# Designing a minibinder against a Flavobacteriaceae sigma factor sensor

The target is the sensor of an ECF-type sigma factor from unclassified Flavobacteriaceae, possibly a single domain of it.

Target sequence: MINLKNRLFLLLLIMSFGMQAQIKIKRQGKEKIQALKIAYLTDKLDFTEKEAERFWPIYNKFDKKLMELRTAERYKIKKALKDAGGIEAISEDNAKMIIREMIALEKEIYHIKKAFFDSLKKVIASKKIIQLQIAEREFNRSMLRRLRKYK

Starting binder sequence: MDPEERFELILLFKEYAEDLGFDFDPEEIRNLTPETILDIAEKVADRAIEQGKSLDEVIDIVGTVAVILLMLLGMSPQEFLNYFFGDDDDD

All structures and binding outcomes here are computed predictions, not measurements.

## Helix 5 and the start of helix 1

L81M leaves predicted binding unchanged. In binder helix 5, methionine lies against target L11 and M15 just as leucine does, so either flexible hydrophobic side chain appears to serve. The starting design remains the current lead.

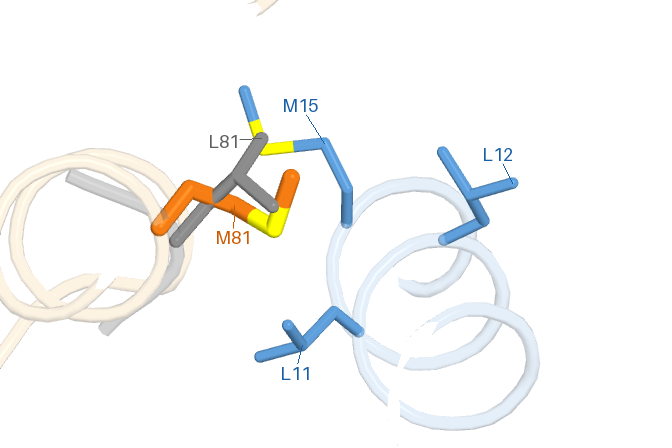
L81M beside target L11, L12 and M15, with the old side chain in gray, the new one in orange and target residues in blue. In every panel, a dashed line is a polar contact in that particular model; the text counts only contacts that most of the models share.

P3D outperforms the current lead in silico. Proline, near the start of binder helix 1, only grazes target L147. Aspartate rests against L147 and forms a salt bridge with target K151, a charge pairing that plausibly explains the gain. P3D is carried forward.

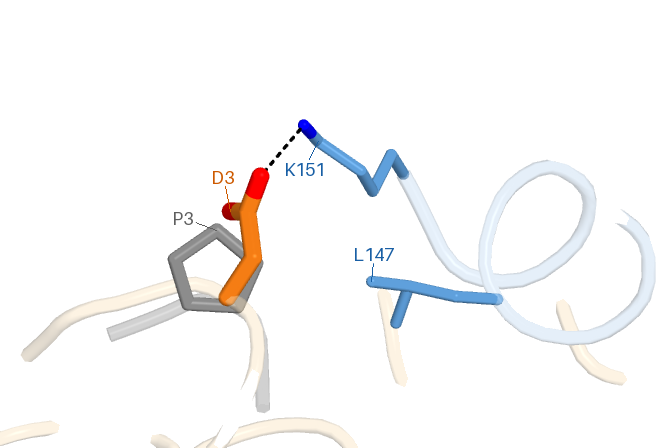
P3D with target L147 and K151.

## The hydrophobic contacts of helices 3 and 4

With L38V + I68L + M71F, the variant comes out far behind in the prediction and is dropped. In the current lead, binder L38 (helix 3) covers target R7, L10 and L11. In helix 4, I68 touches target I25, and M71 meets target Q22, I25 and K26. The variant cannot be placed reliably on the target, so its contacts are unknown. A shorter side chain at 38, altered branching at 68 or a rigid ring at 71 could each spoil the fit.

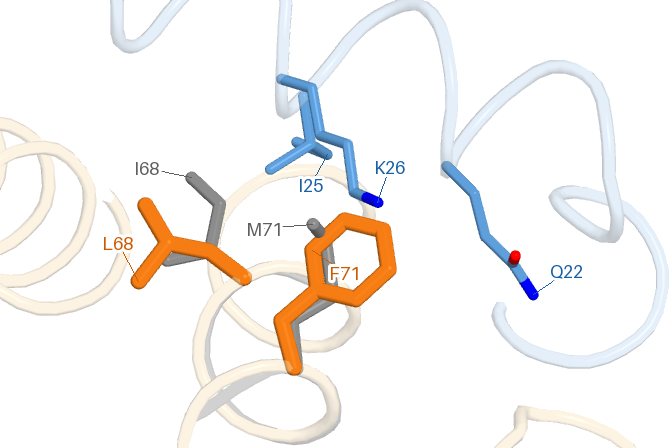
M71F and I68L near target Q22, I25 and K26.

## The middle of helix 1 and the patch around target I25

K14E makes the modelled interaction stronger. The lysine in binder helix 1 only brushes target Y150 and brings a positive charge near target R146 and K149. Glutamate forms salt bridges with both, and also hydrogen-bonds to Y150 and lies against it. Matching the local charge probably outweighs the loss of a contact between binder P77 and target I14. K14E joins the current lead.

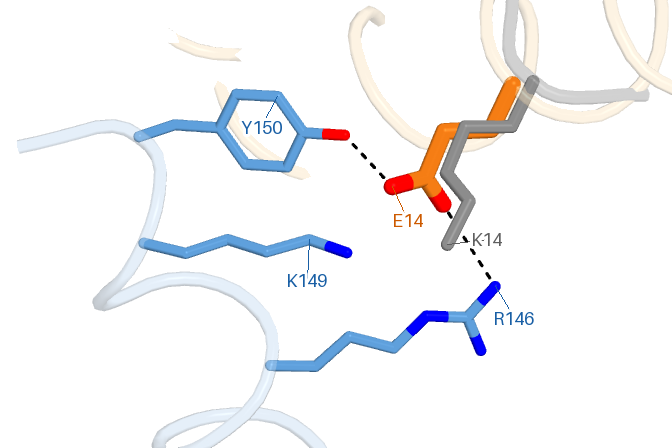
K14E with target R146, K149 and Y150.

L12A reduces predicted binding by a large margin. Leucine reaches from binder helix 1 to target I25, Q28 and G29, whereas alanine makes no lasting contact. Binder E8 also loses its salt bridge with target K30, and binder V67 shifts from target F17 to Q22. Glycine leaves room on the target helix, and leucine's bulk appears necessary to fill it. L12 stays.

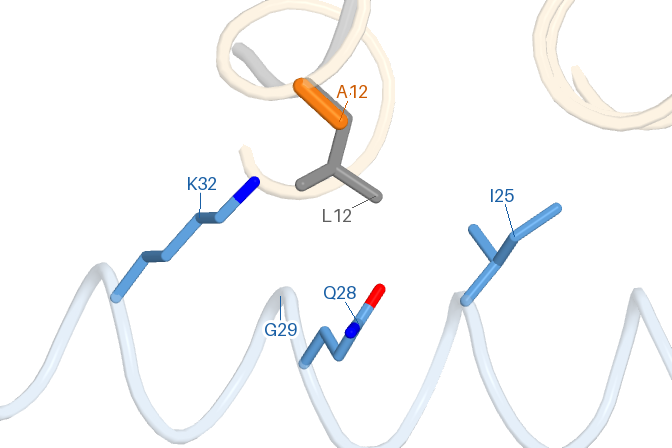
L12A facing target I25, Q28, G29 and K32.

For T64S, predicted binding is about the same. Threonine in binder helix 4 sits against target I25, while serine, a methyl group smaller, only skims I25 and F17. This contact seems to matter much less than that of binder L12. The current lead keeps T64.

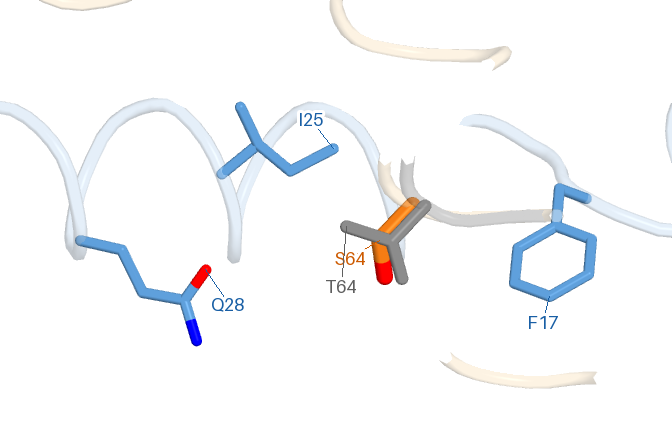
T64S near target F17, I25 and Q28.

## Contacts along the target's lysines and leucines

E15L + P26E + F85L underperforms in silico and is not kept. In binder helix 1, L15 still touches target K32 but cannot form the glutamate's salt bridge. In helix 2, E26 keeps proline's contact with target Y150 and adds a salt bridge to target K149. In helix 5, F85 covers target L8 and L11, while its replacement hardly reaches L8. The losses at 15 and 85 may outweigh the new charge pair, though the three effects cannot be separated.

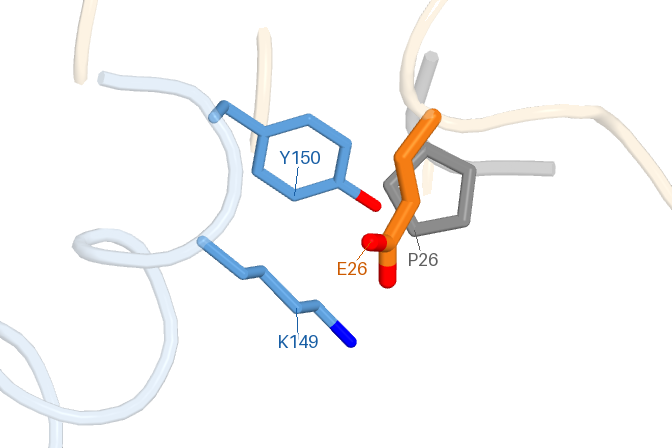
P26E with target K149 and Y150.

The modelled interaction gets much weaker with E14W + M71Y + F84L, and the variant is set aside. No dependable bound arrangement emerges, so only the former contacts can be read. Tryptophan removes the charge that pairs binder E14 with target R146 and K149. Tyrosine puts a ring where binder M71 meets target Q22, I25 and K26, and leucine replaces the binder F84 ring on target L11. This is the second large drop involving an aromatic residue at 71, which is suggestive, but other substitutions accompany it both times.

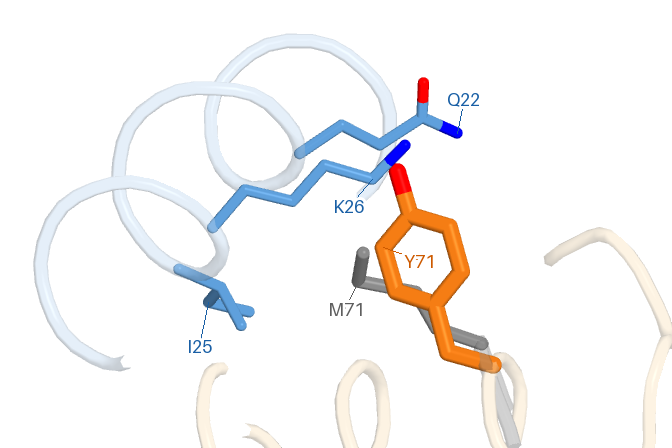
M71Y near target Q22, I25 and K26.

## Helix 3, helix 4 and the loop after helix 1

L38M comes out level in the prediction. Methionine preserves the leucine's contacts with target R7, L10 and L11, so this helix 3 position accepts another long hydrophobic side chain. Whether the shorter valine fits is still unresolved. L38 is retained.

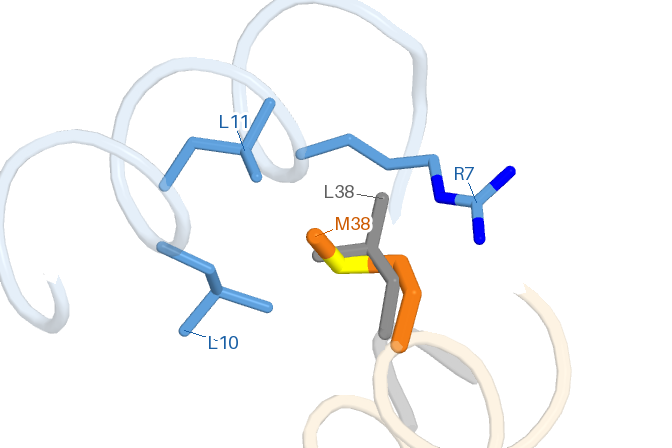
L38M against target R7, L10 and L11.

Predicted binding is improved by F24W + A45Q + I59K. In the binder loop, phenylalanine's nonpolar contact with target Y150 gives way to a hydrogen bond from tryptophan, whose ring carries an NH donor. In helix 3, A45 has no consistent partner, but the longer glutamine hydrogen-bonds to target N6. In helix 4, lysine keeps isoleucine's contact with target L13 and extends to target F9, presumably using its hydrocarbon stem. Any of these could contribute, and all three enter the current lead.

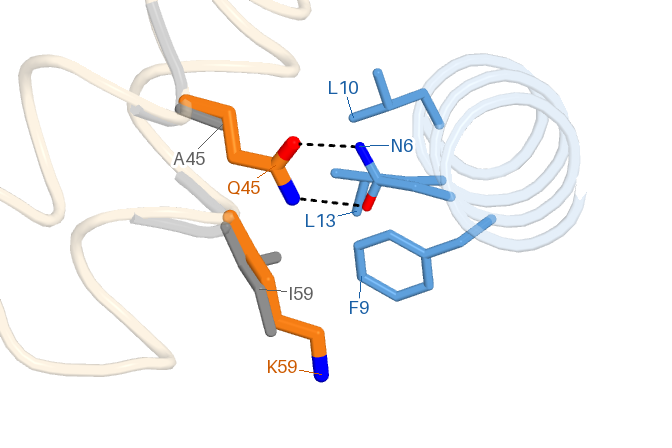
I59K and A45Q with target N6, F9, L10 and L13.

## The face of helix 1

E15D has no clear effect on predicted binding. Although shorter, aspartate maintains both the close contact and the salt bridge with target K32, so either acid seems adequate. The current lead keeps E15.

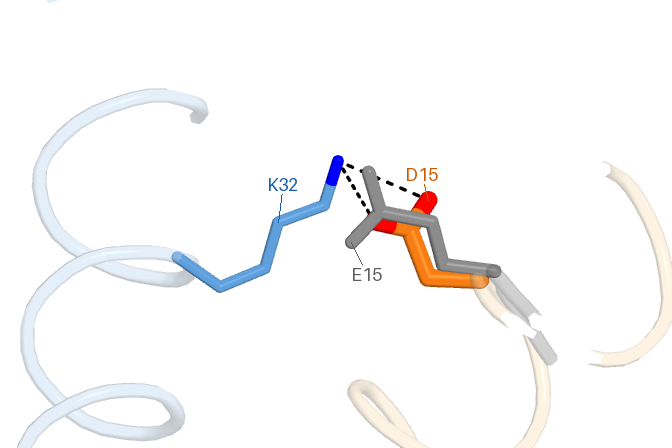
E15D beside target K32.

F7L + E8Q + E15D comes out ahead in the prediction and becomes the current lead. Binder L7 retains the phenylalanine's contacts with target I33, M143 and L147, but not R146. Binder Q8 still lies along target G29, K30 and I33, without the salt bridge to K30, and D15 stays paired with target K32. Elsewhere, binder D3 and R6 gain contact with target L147, while salt bridges from binder E4 to target R74 and from binder E14 to target K149 disappear.

E15D is neutral alone, so the gain probably involves F7L, E8Q or both. The smaller leucine may let the helix settle closer to target L147, but the contacts offer no clear explanation.

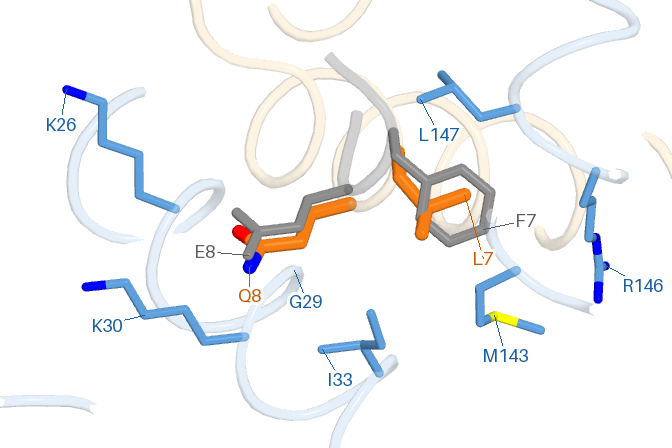
E8Q and F7L among target K26, G29, K30, I33, M143, R146 and L147.

## Side-chain size in helices 4, 1 and 5

With K59A, the modelled interaction is essentially unchanged. Alanine still touches target L13 but no longer reaches F9, and binder L11 loses contact with target K32. The lysine's length and charge thus look dispensable, which points to F24W or A45Q as the likelier source of the earlier gain. K59 remains in the current lead.

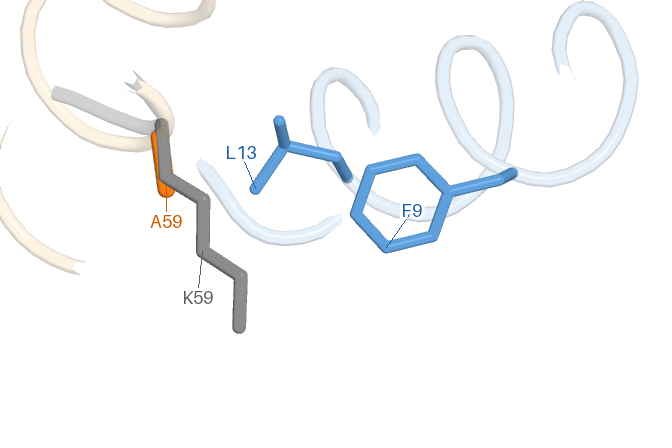
K59A near target F9 and L13.

L11V performs on a par with the current lead in silico. Leucine in binder helix 1 contacts target K32, I33, L36 and R146, while valine keeps only K32 and R146. The contacts do not explain why losing these hydrophobic partners costs so little. Binder L11 stays.

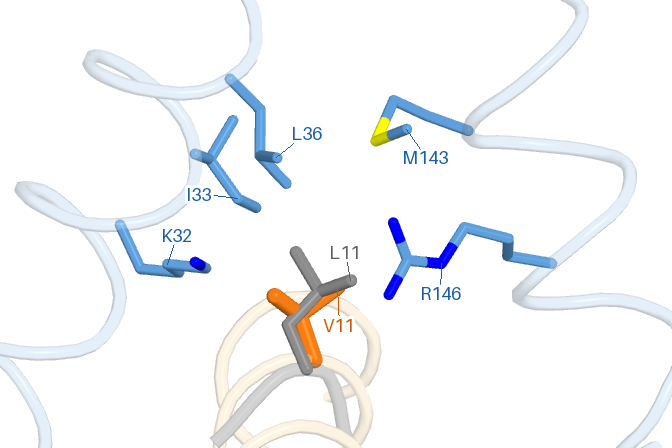
L11V with target K32, I33, L36, M143 and R146.

P77V also leaves predicted binding where it is. Valine in binder helix 5 adds target I14 to proline's contact with target M15. Meanwhile, target K32 trades its contact with binder L11 for one with binder L12. These small shifts bring no evident benefit, and P77 is kept.

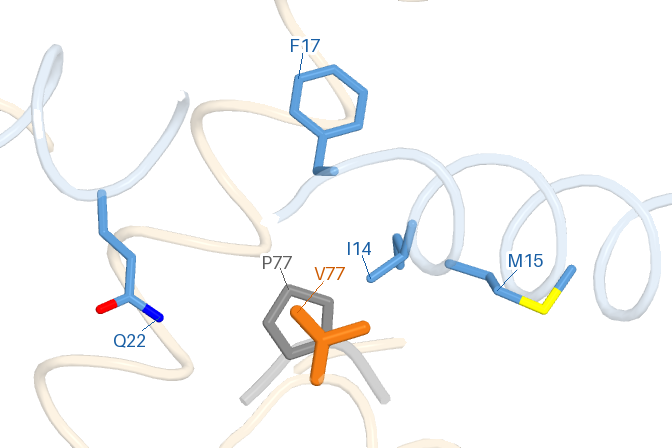
P77V near target I14, M15, F17 and Q22.

## The assembled interface

The best design carries P3D + F7L + E8Q + K14E + E15D + F24W + A45Q + I59K. It far outperforms the starting design in silico, and its interface is predicted with confidence.

Final binder sequence: MDDEERLQLILLFEDYAEDLGFDWDPEEIRNLTPETILDIAEKVQDRAIEQGKSLDEVKDIVGTVAVILLMLLGMSPQEFLNYFFGDDDDD

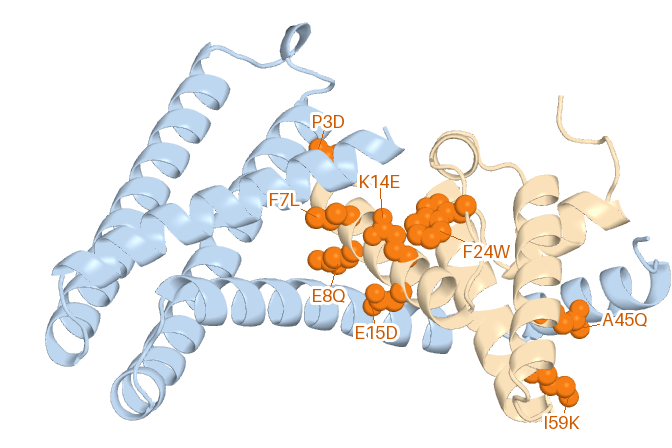
The final complex, with the target in pale blue, the binder in pale orange and side chains that differ from the start as orange spheres.

## What this target wants from a binder

The predictions favor hydrophobic coverage of the target's N-terminal helices. The clearest requirement is a substantial side chain, here leucine, at binder position 12, against target I25, Q28 and G29. Binder L38, V67, I68, M71, F80, L81, F84 and F85 cover the stretch from target R7 to K26, although most are not tested singly. Methionine serves as well as leucine at 38 and 81, and smaller residues are tolerated at binder positions 11, 59 and 64.

Near the target's basic C-terminal end, the predictions favor acids at binder positions 3 and 14, paired with target K151 and R146. Either acid suits position 15, opposite target K32. Binder W24 and Q45, which hydrogen-bond to target Y150 and N6, are favored as part of a group, as are binder L7 and Q8. More salt bridges are not automatically better, since one gain comes despite losing some.

The predictions argue against trimming binder L12 to alanine or placing lysine at 14. Aromatic rings at 71, removing the acid at 14 or 15, and replacing binder F84 or F85 with leucine also call for caution, as do L38V and I68L, though the evidence there comes mainly from combined substitutions.